# Mutations in a minibinder against a DUF497 protein

The target is a DUF497-containing protein from Alphaproteobacteria.

Target sequence: MFLTEFEWDESKRLSNIDKHGIDFEDAIEVFLSPLIVAARSMGDEERHIAVGTAAGHVIAVVYTMRSGRCRVISARKARTNERKAYHAQVLGRHSSGTNGLEQG

Starting binder sequence: VDEFDLDDDDEELEALFDEMNPEKFQRYYEKAKRRGEKLAEDEELGGFKGRLYVTIHKNVVSFEFFDEKGRRIFAIQIVFPPLIKQ

Folding the sequences together gives this model.
């Protein structure tokens, strides 16, 4: 089931644009295309990183879940290892010449 | 750009992506396919001993790793969009 409702702190949205050049309003596009999500428990919350594409770039979106809503915490360009994992597992499988899960 | 000052990223969560090895996950995926799309194996991942579960269901491939105490250390999902949207 995909996430359907998003929220964030407006001041954090603006500072994320200033610091990383990425608007949360654009970053949530990653949830409309293939993505990789890593999650782990962290105290009383579960923190997630989704690596996917938005506006032609591979980005990482950090979020947590609150009452069925996706609370976006930050959005940044994917690190080299994150982009490599995304291409290997997702984009390779999406195209016929894959090196991901369908790599023959 | 400046360093993150909105919050600290979880170094352990980010390290999971550094531990992602496409060849390793491909081997688990292929083994799960041969085993009826489910696999459970003892493994040592990210410095933890535990049990890795791999499940392939519809448009999602899931890798879940539990430590020896039964706590879920991480979950990684590769999600493809469904053919039919809600």
């Amino acid at each position: 089931m995909f996430l359907t409702e998003f929220e964030w702190d407006e001041s954090k949205r603006l500072s994320n644009i200033d610091k990383h050049g990425i608007d949360f309003e654009d970053a949530i596009e990653v949830f409309l295309s293939p993505l990789i999500v890593a999650a782990r428990s962290m105290g009383d919350e579960e923190r997630h990183i989704a690596v996917g594409t938005a506006a032609g770039h591979v980005i990482a979106v950090v979020y947590t879940m609150r009452s069925g809503r996706c609370r976006v915490i930050s959005a940044r360009k994917a690190r080299t290892n994150e982009r490599k994992a995304y291409h290997a597992q997702v984009l390779g499988r999406h195209s016929s010449g894959t090196n991901g899960l369908e790599q023959g | 750009v400046d360093e993150f000052d909105l919050d600290d990223d979880d170094e352990e969560l980010e390290a999971l992506f550094d531990e992602m090895n496409p060849e390793k996950f491909q081997r688990y995926y292929e083994k799960a396919k041969r085993r009826g799309e489910k696999l459970a194996e003892d493994e040592e991942l990210g410095g933890f001993k535990g049990r890795l579960y791999v499940t392939i269901h519809k448009n999602v491939v899931s890798f879940e790793f539990f430590d020896e105490k039964g706590r879920r250390i991480f979950a990684i999902q590769i999600v493809f969009p469904p053919l039919i949207k809600q």

All structures and binding changes described here are computational predictions, not experimental observations.

## Phe17 to His

With Phe17 mutated to His, the binder is predicted to engage the target less well than the starting design. Phe17, in the binder's first helix, lies against target Ile36, Ala38, Val51, Glu82 and Ala85. The variant cannot be placed reliably, but the smaller, more polar histidine probably suits this largely nonpolar patch less well. The starting sequence remains the working design.

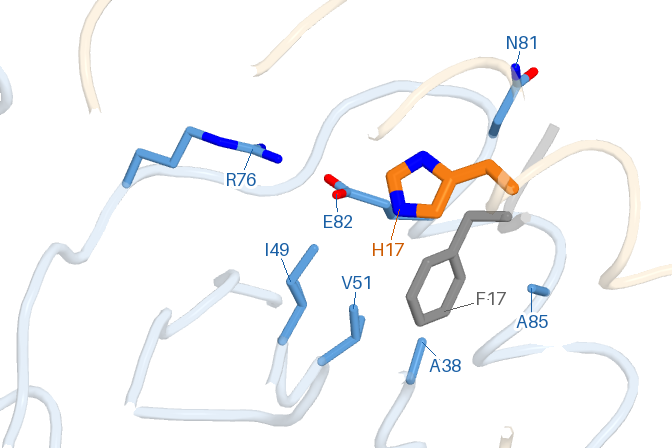
Phe17 to His, with the old side chain gray, the new one orange and target residues, including Ala38, Val51 and Ala85, blue. Dashes in these pictures mark polar contacts in a single prediction; some don't hold up in repeat predictions, and the text doesn't count them.

## Val1 to Glu, Asp2 to Gln and Phe17 to Arg

The binder is modified through Val1 to Glu, Asp2 to Gln and Phe17 to Arg, and its predicted affinity falls. The first two positions have no lasting target contact beforehand, and the new interface is uncertain. A charge at the Phe17 site is the likeliest cause, though it is not tested alone.

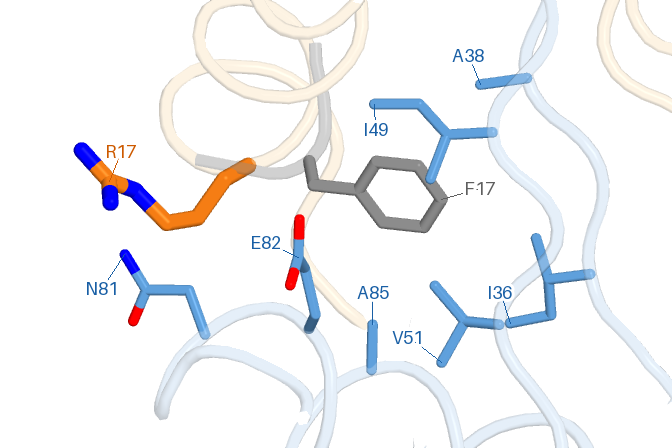
Phe17 to Arg, overlaid on the earlier pose near target Ile36, Ala38 and Val51.

## Ile78 to Tyr

The Ile78 to Tyr variant shows greatly reduced predicted binding. Ile78 rests on target Gln89 from the binder's fourth strand, which pairs with the target strand spanning Leu35 to Ala39. No dependable complex emerges; the bulkier tyrosine may not fit beside the paired strands.

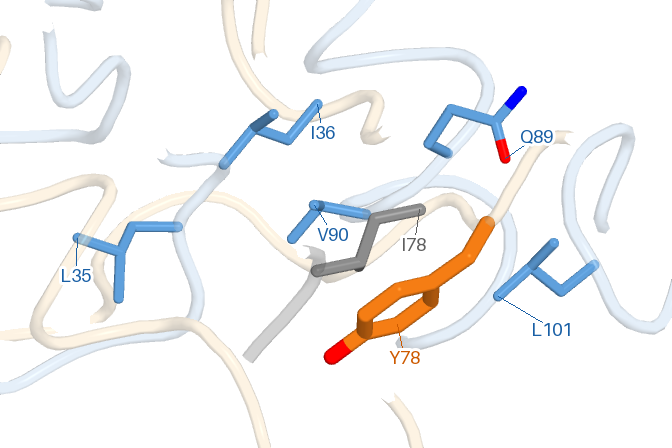
Ile78 to Tyr, overlaid on the earlier pose near target Ile36, Gln89 and Val90.

## Phe17 to Lys, Tyr29 to Met and Ala75 to Glu

Here Phe17 to Lys, Tyr29 to Met and Ala75 to Glu lower predicted binding. In the working design, Tyr29 of the second helix touches target Leu101, and Ala75 shares a backbone hydrogen bond with target Ala39. The new contacts are unresolved, but the loss resembles those of the other designs lacking Phe17.

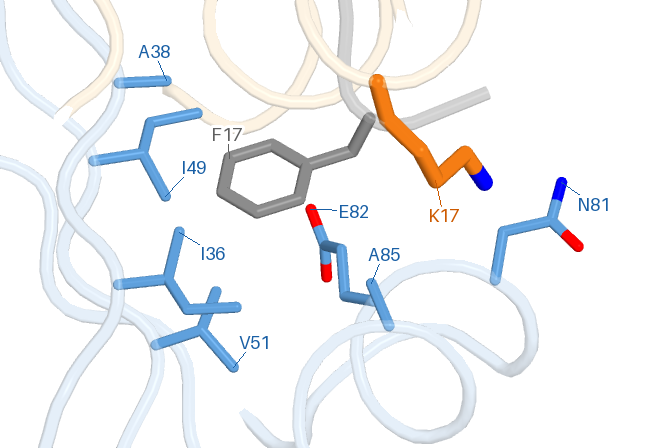
Phe17 to Lys, overlaid on the earlier pose near target Ile36, Val51 and Glu82.

## Leu6 to Met, Asp9 to Gly and Ile78 to Glu

With Leu6 to Met, Asp9 to Gly and Ile78 to Glu in place, modelled binding is far weaker than in the working design. Originally, loop residue Leu6 grazes target Ile73 and Asp9 forms a salt bridge with target Arg76. The variant has no reliable placement. Glycine cannot keep that bridge, and glutamate adds charge to a nonpolar strand position, so either could contribute.

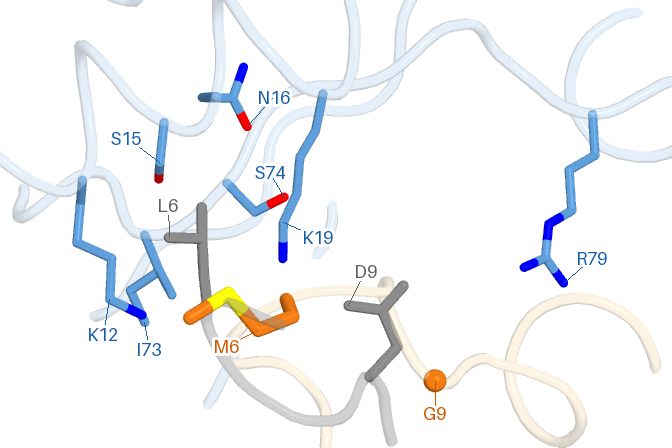
Leu6 to Met and Asp9 to Gly, with target Lys12, Ile73 and Arg79.

## Phe74 to Glu

The binder is altered by Phe74 to Glu, and its computed affinity falls sharply. Phe74, in the fourth strand, only brushes target Ala39, and the variant's position is uncertain. So light a contact does not explain the loss; the ring may instead support the binder's own fold.

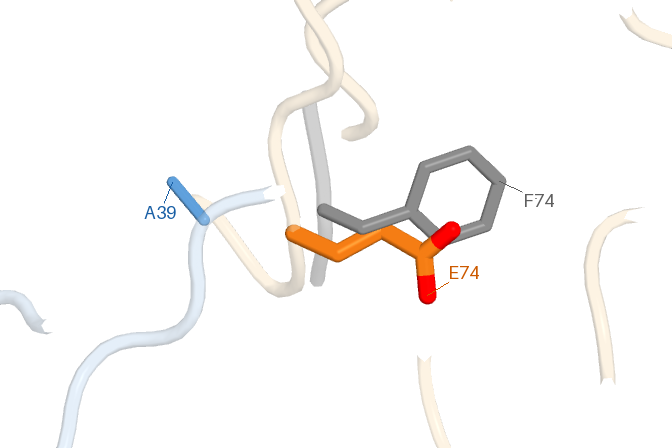
Phe74 to Glu, with target Ala39.

## Leu13 to Glu, Pro22 to Trp and Ala75 to Ile

The variant carrying Leu13 to Glu, Pro22 to Trp and Ala75 to Ile shows reduced predicted binding. Leu13, in the first helix, nestles among target Ala38 to Arg40 and Arg47 to Ile49, while Pro22, in the second, meets target Ala88. No clear arrangement emerges for the variant. Burying a carboxylate in place of Leu13 is plausibly costly, but the other mutations may share responsibility.

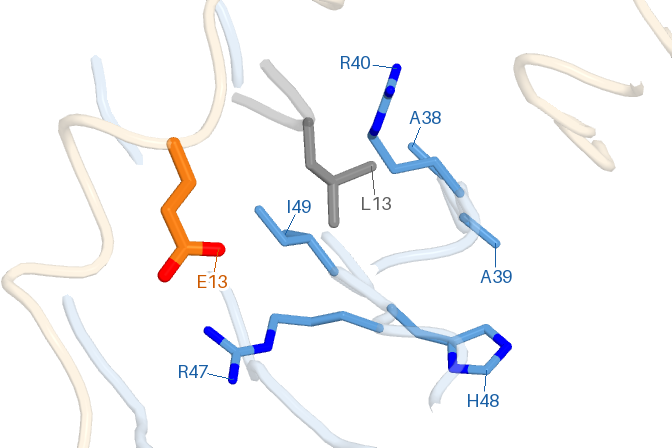
Leu13 to Glu, overlaid on the earlier pose near target Ala38, Arg40 and Ile49.

## Ile73 to Gln

Here Ile73 to Gln keeps predicted binding about steady. The isoleucine, in the fourth strand, skims target Ala39 and Arg40, and glutamine skims only Arg40. Binder Glu14 gains a backbone hydrogen bond to target Asn81. This peripheral position appears to tolerate a polar side chain, but the mutation is not kept.

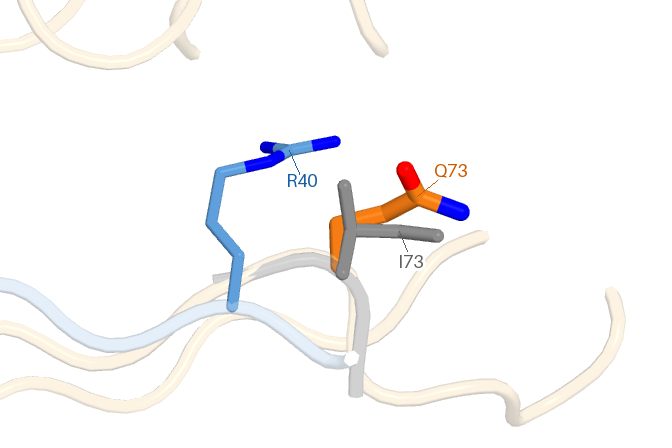
Ile73 to Gln, with target Arg40.

## Ile78 to Glu

With only Ile78 to Glu in place, the target is predicted to be engaged far less well. The isoleucine's packing against target Gln89 gives way to an unresolved interface. This mutation could thus account for the earlier loss in combination. Since tyrosine also fares poorly, the site seems to favor a compact, nonpolar residue.

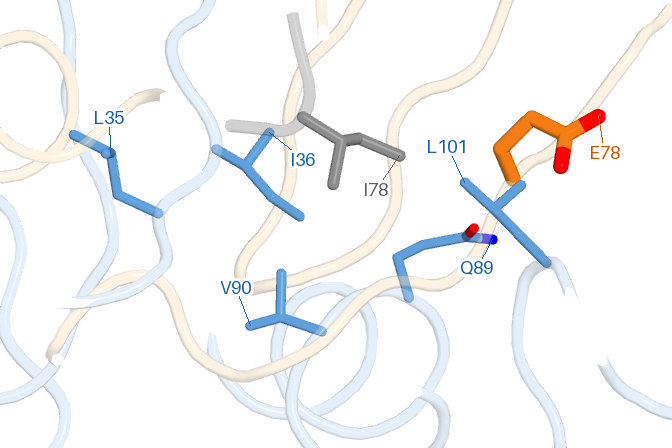
Ile78 to Glu, overlaid on the earlier pose near target Ile36, Gln89 and Val90.

## Leu6 to Ile

The binder is modified through Leu6 to Ile, and its expected affinity holds about steady. The binder shifts, and this loop residue trades a faint contact with target Ile73 for faint ones with target Val62 and Arg76. Binder Glu12 stops packing against target Arg40, at no evident net cost. The working design is unchanged.

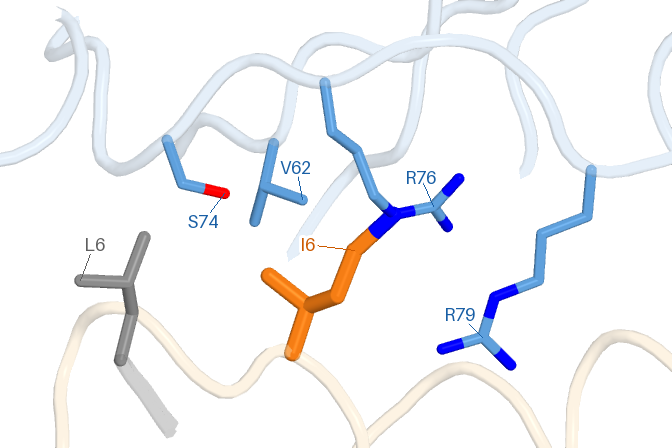
Leu6 to Ile near target Val62 and Arg76, with the old binder overlaid on the new pose.

## Ile76 to Glu

The Ile76 to Glu variant shows much weaker computed binding. Ile76 sits against target Ala38, between binder Ala75 and Gln77, whose backbones bond to the target strand. The variant cannot be positioned with confidence, but a charge in this sheltered spot probably disturbs the pairing.

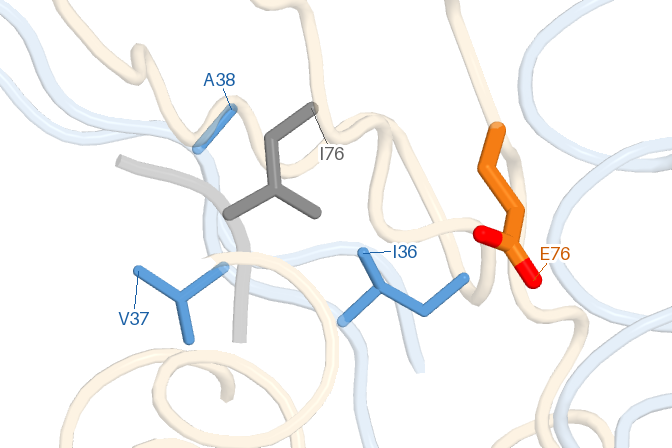
Ile76 to Glu, overlaid on the earlier pose near target Ile36, Val37 and Ala38.

## Phe25 to Met

Here Phe25 to Met raises predicted binding greatly. Phe25, in the second helix, hardly reaches target Gln89, whereas methionine packs against it. The binder shifts: its Asp8 gains a salt bridge with target Lys12, its Asp9 a backbone hydrogen bond to target Arg47 and its Pro22 contact with target Ala85, while its Gln26 stops packing against target Leu101. The flexible methionine may let the helix settle where a rigid ring does not. This variant becomes the working design.

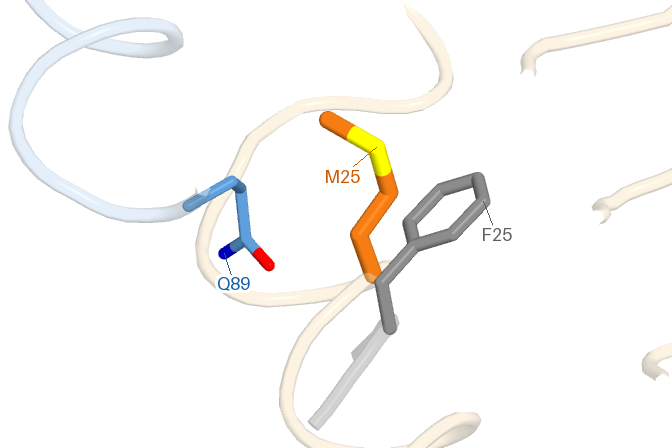
Phe25 to Met, with target Gln89.

## Glu3 to Asp, Leu13 to Ile and Phe80 to Tyr

With Glu3 to Asp, Leu13 to Ile and Phe80 to Tyr added, modelled binding is far weaker than in the new working design. Position 3 has no stable contact in either form. Ile13 keeps target Ala38, Arg40 and Ile49 but loses Ala39. Loop residue 80 exchanges packing against target Val90, Arg93 and His94 for a hydrogen bond to the backbone of target Gln89. Binder Asp9 loses its bond to target Arg47, while binder Asp8 gains one to target His20. Poorer packing may explain the drop, but no mutation is isolated.

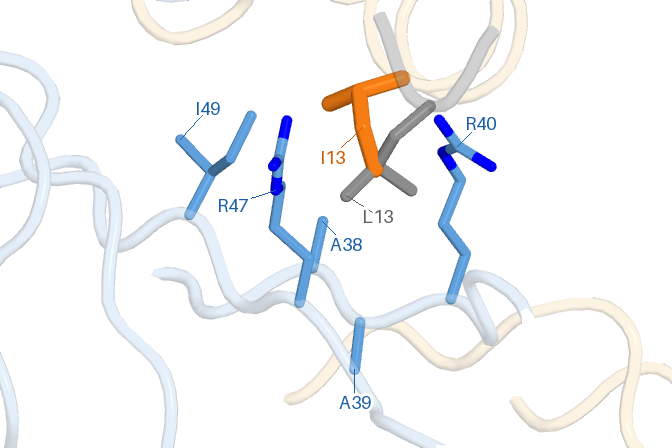
Leu13 to Ile, with target Ala38, Ala39, Arg40 and Ile49.

## Phe4 to Tyr

The binder is altered by Phe4 to Tyr, and its predicted affinity is essentially unchanged. In the working design, this loop residue lies against target Glu45, Arg47, Thr64 and Ile73. Tyrosine retains only a backbone hydrogen bond to Arg47, suggesting that the packing contributes little. Phe4 stays.

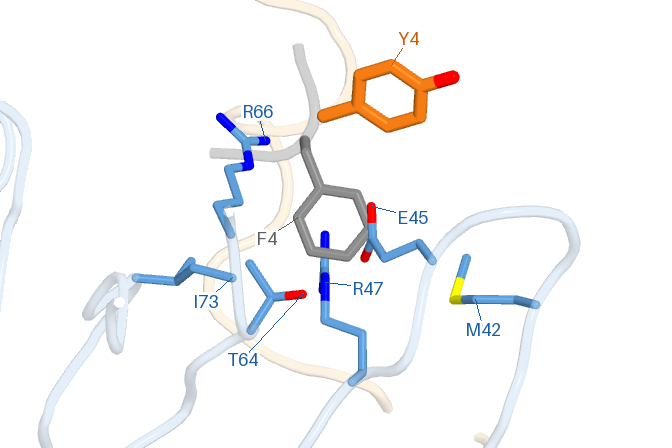
Phe4 to Tyr, with target Glu45, Arg47, Thr64 and Ile73.

## Asp2 to Asn, Phe80 to Tyr and Pro81 to Arg

The variant carrying Asp2 to Asn, Phe80 to Tyr and Pro81 to Arg shows improved predicted binding. Tyr80 bonds to the backbone of target Gln89, this time while packing against target Val90 and His94. Arg81 gives up the proline's contact with target Pro34 and only grazes the target, but binder Leu83 gains a backbone hydrogen bond with target Leu3 and packing against target Phe31 and Leu35. Position 2 loses a salt bridge with target Arg66, and binder Asp9 its bond to target Arg47.

Removing the proline may free the binder's tail to lie along the target, although no single mutation can be credited. All three enter the working design.

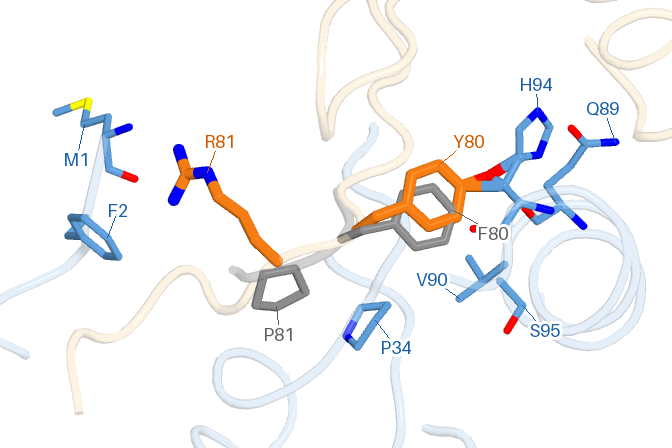
Phe80 to Tyr and Pro81 to Arg, with target Pro34, Gln89, Val90 and His94.

## Ala75 to Glu, Gln77 to Lys and Tyr80 to Phe

Here Ala75 to Glu, Gln77 to Lys and Tyr80 to Phe leave computed binding about the same. Positions 75 and 77 keep their hydrogen bonds with target Ala39 and Val37, presumably because these involve only backbone atoms. Phe80 lacks the bond to target Gln89 but rests on target Val90 and Arg93. None of these mutations is adopted.

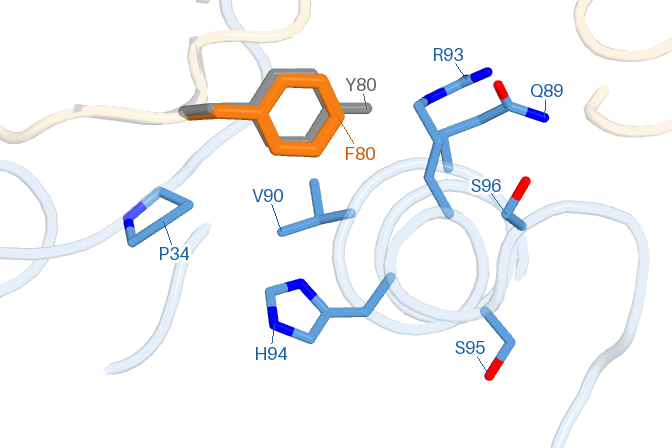
Tyr80 to Phe, with target Gln89, Val90 and Arg93.

## Ile73 to Pro

With Ile73 to Pro in place, the target is predicted to be engaged less well. Light contacts with target Ala39, Arg40 and Ser41 become a backbone hydrogen bond with Ser41, and binder Asp8 gains contact with target His20. However, binder Asp18 loses its packing against target Asn81, and binder Pro22 its bond to target Gln89. Given the earlier tolerance of glutamine, proline's constrained backbone may distort the strand.

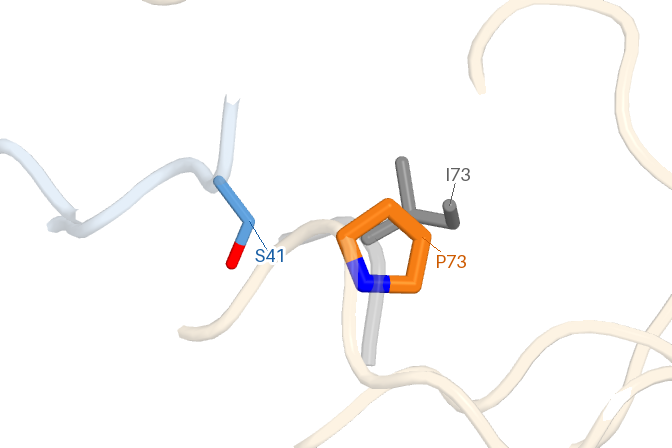
Ile73 to Pro, with target Ser41.

## Phe4 to Tyr in the updated working design

The binder is again modified through Phe4 to Tyr, and its modelled affinity holds about steady. Phe4 now merely brushes target Lys12, and tyrosine finds no consistent partner, which again suggests a minor role. The mutation is not kept.

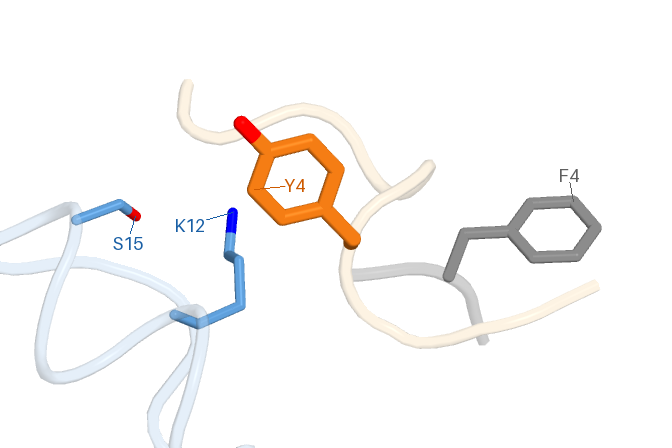
Phe4 to Tyr near target Lys12 and Ser15, with the old binder overlaid on the new pose.

## Leu6 to His, Gln26 to Glu and Tyr80 to Lys

The variant carrying Leu6 to His, Gln26 to Glu and Tyr80 to Lys shows roughly unchanged predicted binding. Position 6 has no stable contact before or after. Lys80 loses the tyrosine's hydrogen bond and packing, whereas Glu26 turns a faint contact with target Arg93 into a salt bridge. Binder Glu14 and Gln86 gain hydrogen bonds to target Arg79 and Leu32, respectively. Gains and losses may cancel, and the working design stands.

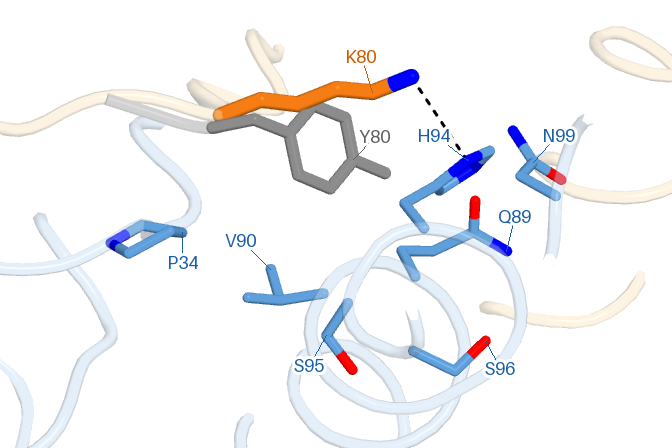
Tyr80 to Lys, with target Pro34, Gln89, Val90 and His94.

## The final design and what the target favors

The best design carries Asp2 to Asn, Phe25 to Met, Phe80 to Tyr and Pro81 to Arg. Its interface is confidently modelled, and it is predicted to bind far better than the start.

Final binder sequence: VNEFDLDDDDEELEALFDEMNPEKMQRYYEKAKRRGEKLAEDEELGGFKGRLYVTIHKNVVSFEFFDEKGRRIFAIQIVYRPLIKQ

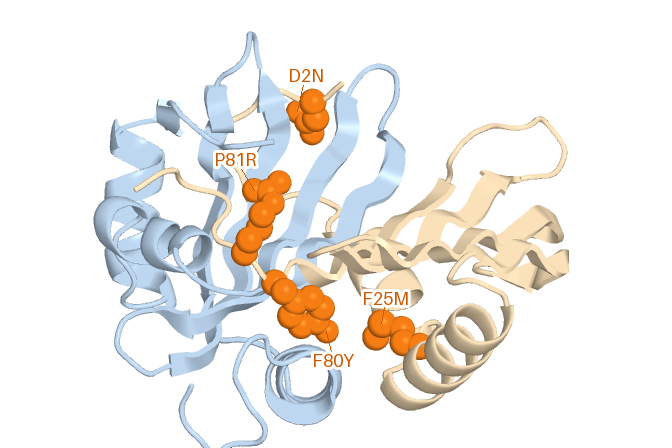
The final complex, with the target pale blue, the binder pale orange and side chains that differ from the start as orange spheres.

The predictions favor a binder strand whose positions 75, 77 and 79 pair by backbone with target Ala39, Val37 and Leu35, with nonpolar Phe74, Ile76 and Ile78 alongside. In the first helix, Leu13 and Phe17 cover the patch around target Ala38, flanked by acidic residues that meet target Arg40, Arg76 and Arg79. A flexible Met25 against target Gln89 gives the clearest single gain. The design with Tyr80 and Arg81 extends the interface, bringing nonpolar binder Leu83 and Ile84 against target Phe31.

The predictions disfavor glutamate at binder positions 74, 76 and 78, tyrosine at 78, polar or charged residues at 17 and proline at 73. Replacing Leu13 also looks risky, though it is tested only in combination. Binder positions 4 and 6 appear more forgiving.